Client: A tryptophan stands out in the site I'm looking at, on a bacterial thioesterase domain-containing protein.

The target is: MKELKSSKVLDIRFSEVDSMNVVWHGSYPLYFEDAREKFGEDYGLDYPNYFNHGYFAPLVELNFQYKQPIRYGMHPRIDIIYRPTEAAKVVFDYEIRDPEDERLLATGHSIQVFMDTDYQLVWDNPPFYLEWKKKWNQL

The starting minibinder is: GPIRLRLFVNRREEGGLPVVTERFVGRIASGLQVREALRLAFRQSDANTPDPSRYSPMSVDVNIFLEKAGDSKDIRIEMTVTFRPLPPN

A model of the two together, with the target as the first chain:
Amino acid sequence: MKELKSSKVLDIRFSEVDSMNVVWHGSYPLYFEDAREKFGEDYGLDYPNYFNHGYFAPLVELNFQYKQPIRYGMHPRIDIIYRPTEAAKVVFDYEIRDPEDERLLATGHSIQVFMDTDYQLVWDNPPFYLEWKKKWNQL
Amino acid sequence: GPIRLRLFVNRREEGGLPVVTERFVGRIASGLQVREALRLAFRQSDANTPDPSRYSPMSVDVNIFLEKAGDSKDIRIEMTVTFRPLPPN
Repeated sequence: MKELKSSKVLDIRFSEVDSMNVVWHGSYPLYFEDAREKFGEDYGLDYPNYFNHGYFAPLVELNFQYKQPIRYGMHPRIDIIYRPTEAAKVVFDYEIRDPEDERLLATGHSIQVFMDTDYQLVWDNPPFYLEWKKKWNQL
Repeated sequence: GPIRLRLFVNRREEGGLPVVTERFVGRIASGLQVREALRLAFRQSDANTPDPSRYSPMSVDVNIFLEKAGDSKDIRIEMTVTFRPLPPN
């Protein structure tokens, strides 16, 4: 089964860089969020979809590494890859690369869980998520 | 209402490199506010983290714990962010 992947060129804003023209580390979660939004546009797995089926999918883990600095004026590309799991979790891996030479600038990994409208953890796959996994051959 | 986070900072050295753990504790109204809370946490943390221009590569680990507060509709949120510079290879 082919990996589900989305890509987006990041817009680096001047407000996101420090006096050394380097992207501030607190911006990286925003870039990962932008990638998740792009993935949702491409595959229909996003916050409005969760909410419309009666679920919240909060982030419970985010790990990332800075490999090389991102500077204002660069046009890095973020790649997001869905990682299949049998568990009721949404797992992504991320890579940020400079499209000019494909060098790796950063990596990331995130985990979301499902909660119901009473904010209780949902340990079984929501039916809509099983259907989504089936649709995209991610069972 | 606006999200309010209390910040607790631990600074230590690992292998001669500065490691910072920030713990943010607060309340949110729903799971939809986790991303707003995380954004707020990073805006509040800037002065306490190792400078990435001096400490590359660096690992950042975020762990988020959510707990329903008794019969309250509020959710207690605790976010732990650890900034760990890594030694060069």

How do they fit together?

Consultant: That tryptophan, target W24, meets the binder's first helix, while the binder's third strand pairs with the target strand spanning V60 to Y66. Every structure here, and every gain, loss or tie, is a computational estimate rather than a measurement. Each variant is compared with the parent, meaning the best design so far, and all substitutions are in the binder.

Client: Pick the word for the F42Q variant's binding: stronger or weaker?

Consultant: Far weaker, by prediction. In the parent, F42 reaches from the helix to target W24, H25, G26, P29 and F64. The variant cannot be placed on the target reliably, so its contacts are unknown. Presumably a polar glutamine cannot replace an aromatic ring in this largely hydrophobic pocket. F42 stays.

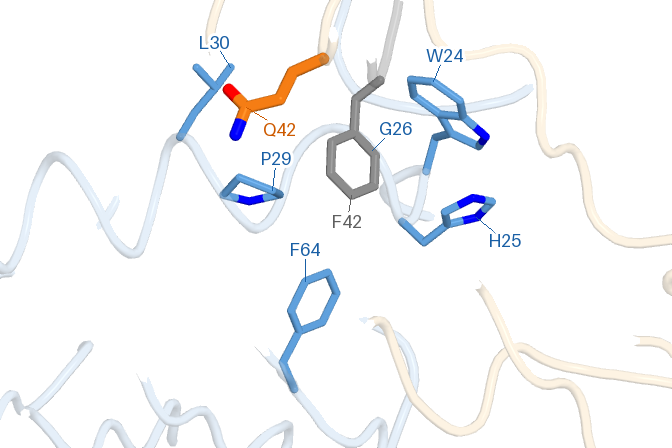
F42Q beside target W24, H25, P29 and F64, with the old side chain gray, the new one orange and target residues blue. In every panel, a dashed line is a polar contact in that particular model; some don't hold up in repeat predictions, and the text doesn't count them.

Client: Your verdict on V34L with D46A: a help, a hindrance or neither?

Consultant: Neither, as modelled, so the parent stands. Leucine at helix position 34 rests on target P58 as valine does, while alanine gives up D46's hydrogen bond and packing with target W24. The binder shifts: its F42 loses some packing, but its L38 reaches target L59 and its S45 engages target W24 and H25. These changes may offset each other.

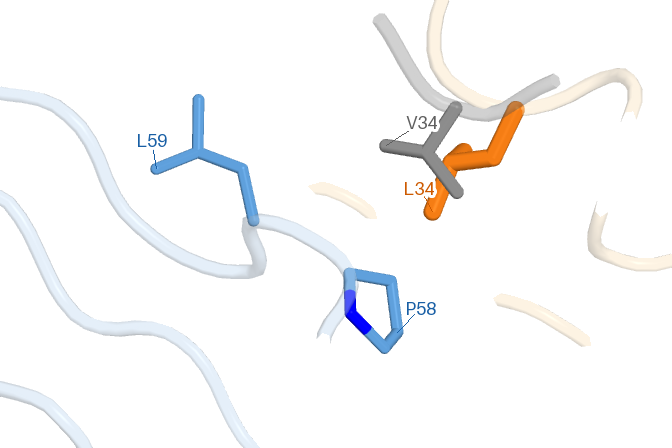
V34L with target P58 and L59.

Client: Does D46Y weaken binding?

Consultant: No, predicted binding looks unaffected, and D46 is retained. Tyrosine drops the hydrogen bond to target W24 but lies against both W24 and H25. Ring packing may compensate for the lost polar interaction.

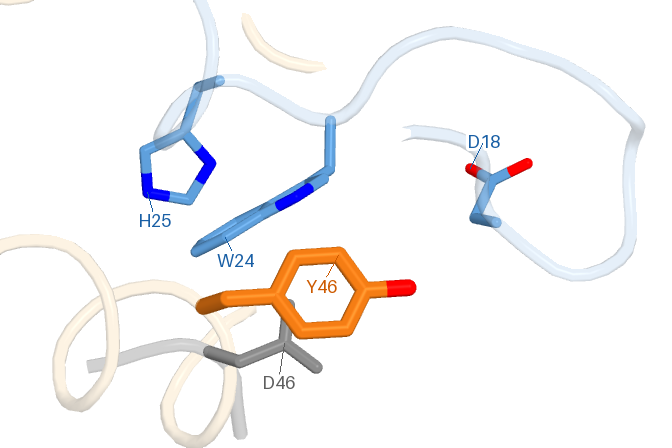
D46Y with target D18, W24 and H25.

Client: With L32H and V60M, is binding tightened or loosened?

Consultant: Loosened, by the look of the prediction, so neither is kept. On the helix, histidine adds target F51 to leucine's contact with F56. On the third strand, methionine preserves valine's contacts with target F64 and Y66 and also reaches H25. Meanwhile binder F42 loses target H25 and F64. The longer methionine may crowd it, though the two substitutions cannot be judged separately.

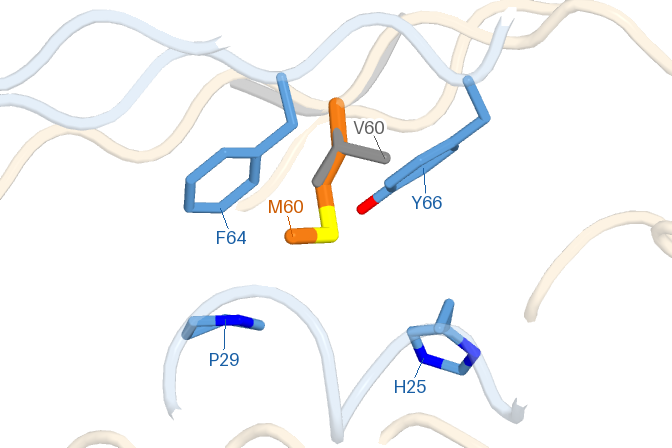
V60M with target H25, P29, F64 and Y66.

Client: After L38D and R39Q, does binding go down?

Consultant: Yes, predicted binding falls steeply, and both are dropped. Glutamine loses R39's salt bridge to target E33 and its packing on L30. Beside it on the helix, L38 grazes target P29, L59 and L62, whereas aspartate only brushes L59. A charge in these nonpolar surroundings is probably costly, but the lost bridge could matter too.

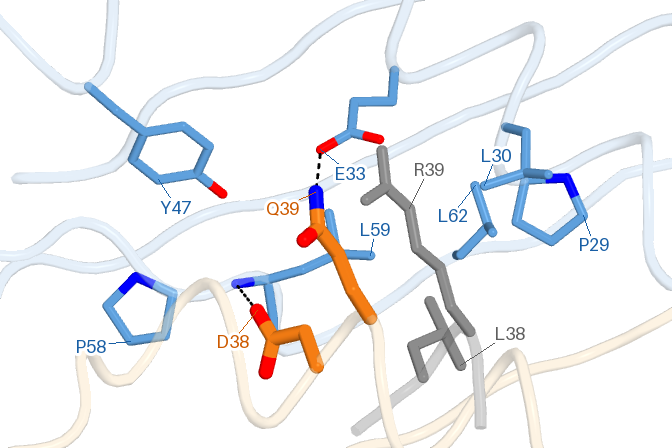
L38D and R39Q with target P29, L30, E33, L59 and L62.

Client: Stronger or weaker with G31P and L32R?

Consultant: Stronger, the prediction says, and this becomes the parent. At the start of the helix, glycine hardly meets the target, while proline nestles against target F56, P58, M115 and Y119. Arginine keeps leucine's contact with target F56 and adds F51. Proline may both fill space and steady the helix's first turn, but the gain belongs to the pair.

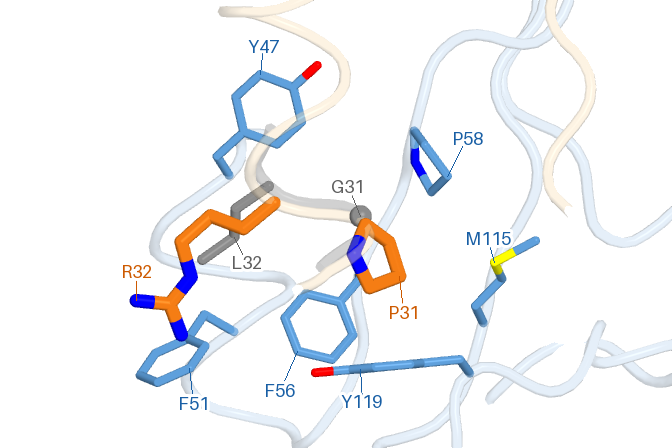
G31P and L32R with target F51, F56, P58, M115 and Y119.

Client: Would you call A29F with S45T a help or a hindrance?

Consultant: A predicted hindrance, so the parent is unchanged. In the loop before the helix, phenylalanine trades A29's backbone hydrogen bond to target Y119 for packing on it. On the helix, threonine loses the hydrogen bond that S45 makes to target H25 in this parent. Binder P31 also slips from target F56 and P58 toward Y47. Any of these changes could contribute.

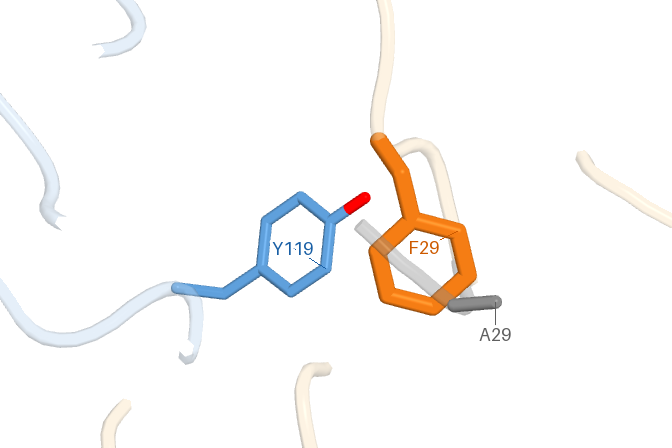
A29F with target Y119, the old binder laid onto the new pose.

Client: Does P31H with V34M weaken binding?

Consultant: Yes, it is expected to, and neither carries forward. Histidine contacts target Y47 and F56 and makes a backbone hydrogen bond to Y119, but lacks proline's packing on P58 and M115. Methionine sits on target P58, like valine. Binder R32 also loses target F51 and F56. Compact proline may fit this patch better, although methionine could share the blame.

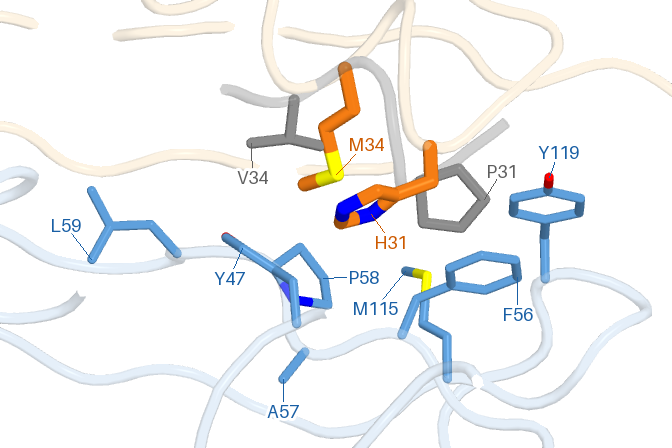
P31H and V34M with target Y47, F56, P58, M115 and Y119.

Client: Does M58A tighten or loosen binding?

Consultant: Seemingly neither, as computed, so M58 remains. Both residues make the same backbone hydrogen bond from the third strand to target Y66. That bond needs no particular side chain, which probably explains the tolerance.

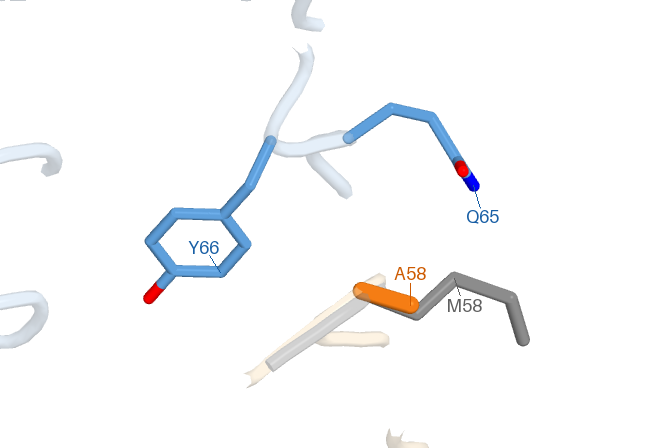
M58A with target Q65 and Y66.

Client: After V81R, does binding go down?

Consultant: No, it is predicted to go up, making this the new parent. On the fourth strand, valine has no consistent contact with the target, and arginine only skims target H25. Binder D46 gains packing on target W24, but these small changes don't clearly explain the improvement.

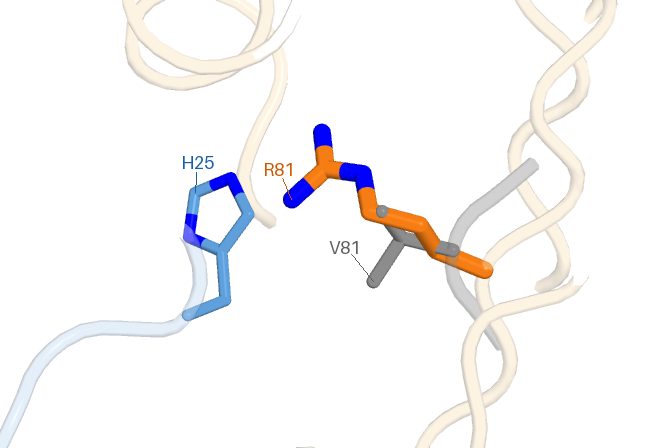
V81R with target H25.

Client: Which word fits P31N with L38F: stronger or weaker?

Consultant: Much weaker in the prediction, so both are discarded. Asparagine keeps target F56 and Y119 but loses proline's contacts with P58 and M115. Phenylalanine presses on target P29, L59 and L62, where leucine makes only light contact. Binder R35 stops packing on target E33, and binder S45 loses its bond to target H25. The bulky ring may unsettle the helix, but neither substitution is tested alone.

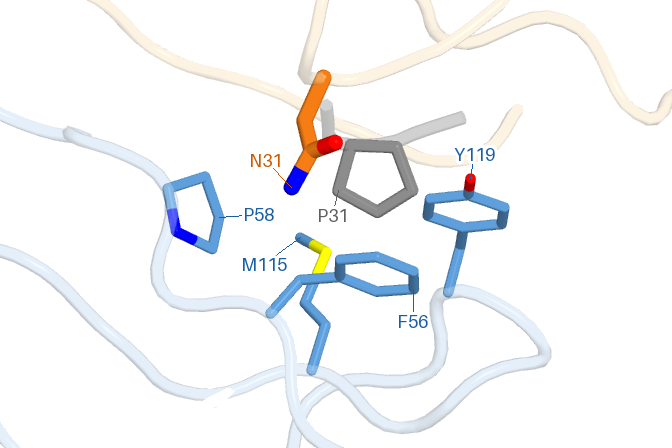
P31N with target F56, P58, M115 and Y119.

Client: What is your verdict on L38K with M58V?

Consultant: A large hindrance to modelled binding, and the parent stays. Lysine exchanges leucine's light contact with target L59 and L62 for a salt bridge to E33, but lands near the like charge of target R36. Valine keeps the backbone bond to target Y66 and adds packing there. The binder moves, and its F42 loses target H25 and F64. Since position 58 tolerates alanine, lysine is the likelier cause, though that is unproven.

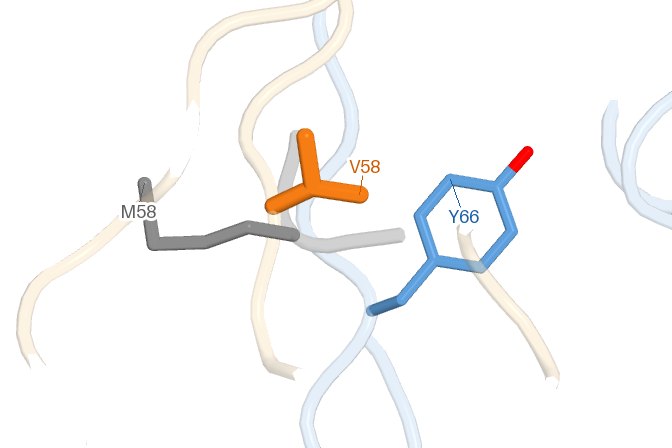
M58V with target Y66.

Client: Does R35Q weaken binding?

Consultant: No, computed binding is about the same, and R35 stays. Arginine packs against target E33 and forms a salt bridge with it, whereas glutamine merely brushes target E33, R36 and L59. This bridge seems dispensable, perhaps because binder R39, a helical turn away, also pairs with that glutamate.

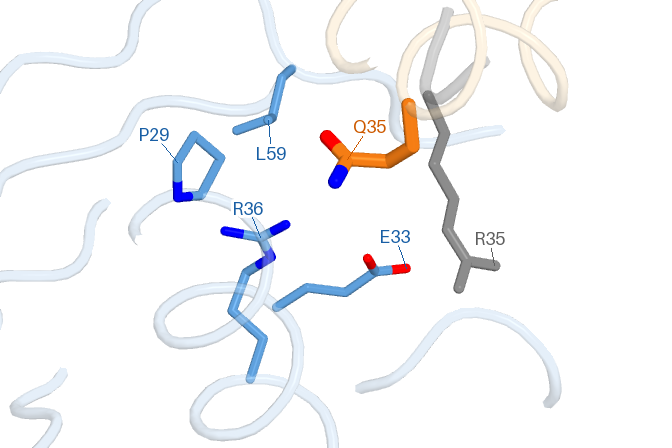
R35Q with target P29, E33, R36 and L59.

Client: With R32L, is binding tightened or loosened?

Consultant: Neither, by prediction, so R32 is retained. Both side chains lie on target F56, although binder R39 loses its salt bridge to target E33 in the variant. Because restoring leucine has no evident cost, G31P probably supplies most of the earlier pair's gain.

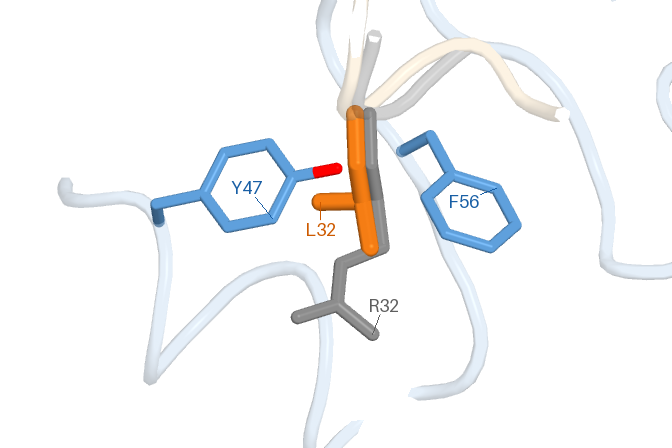
R32L with target Y47 and F56.

Client: Does binding drop after D61R?

Consultant: No, it is predicted to stay level, and D61 remains. Either residue on the third strand leans on target N63, which also gains a hydrogen bond from the backbone of binder V62. Tolerance of a charge reversal suggests that charge matters little here.

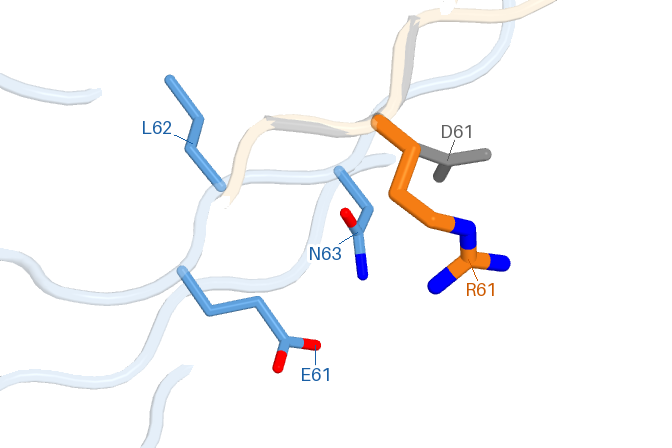
D61R with target E61, L62 and N63.

Client: Is the K73L variant stronger or weaker?

Consultant: Stronger, as modelled, and it becomes the parent. Both residues reach target Y119 from the fourth strand, but leucine offers the ring a nonpolar surface without a charge, which may suit it better. Binder A29 gains a backbone hydrogen bond to the same tyrosine, while binder L66 loses contact with target M115.

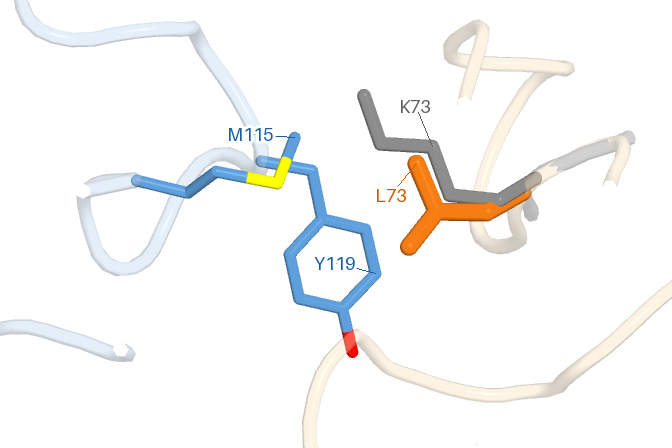
K73L with target M115 and Y119.

Client: Is R32Y a help, a hindrance or neither?

Consultant: Neither, really, in the prediction, so it is not adopted. In this parent, arginine rests on target F51. Tyrosine spreads across target Y47, F51 and F56 and hydrogen-bonds to Y47, while binder D46 loses its hydrogen bond to target W24. Extra local contact need not improve the whole interface.

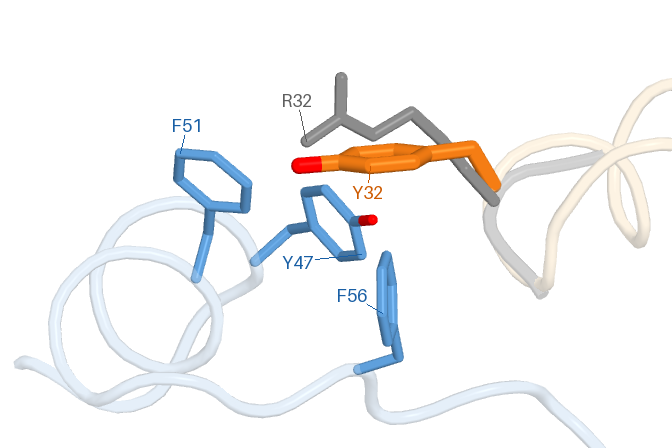
R32Y with target Y47, F51 and F56.

Client: Which design comes out best overall?

Consultant: The one carrying G31P, L32R, V81R and K73L. It is predicted to bind far better than the start, and its interface is modelled with confidence.

Its sequence is: GPIRLRLFVNRREEGGLPVVTERFVGRIASPRQVREALRLAFRQSDANTPDPSRYSPMSVDVNIFLEKAGDSLDIRIEMTRTFRPLPPN

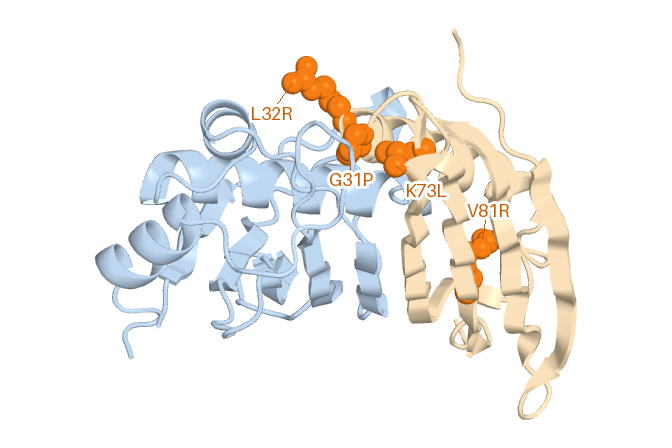
The whole final complex, with the target pale blue, the binder pale orange and side chains that differ from the start as orange spheres.

Client: So what does this target want from a binder?

Consultant: The predictions favor an aromatic anchor at binder position 42, in the pocket lined by target W24, H25, P29 and F64. Alongside it, binder residues 58, 60, 62 and 64 pair their backbones with the target strand, with valine or isoleucine packing from the last three. Around target Y119, the favored binder residues are a compact proline at 31 and a nonpolar leucine at 73. Arginine is favored at 81, for unclear reasons.

Binder positions 32, 35, 46, 58 and 61 tolerate the single substitutions tried. The predictions argue against a polar replacement for F42. More tentatively, because the evidence comes from paired substitutions, they discourage charge or an aromatic ring at 38, polar residues at 31, a longer side chain at 60, and disturbing the hydrogen bonds made by binder A29 and S45.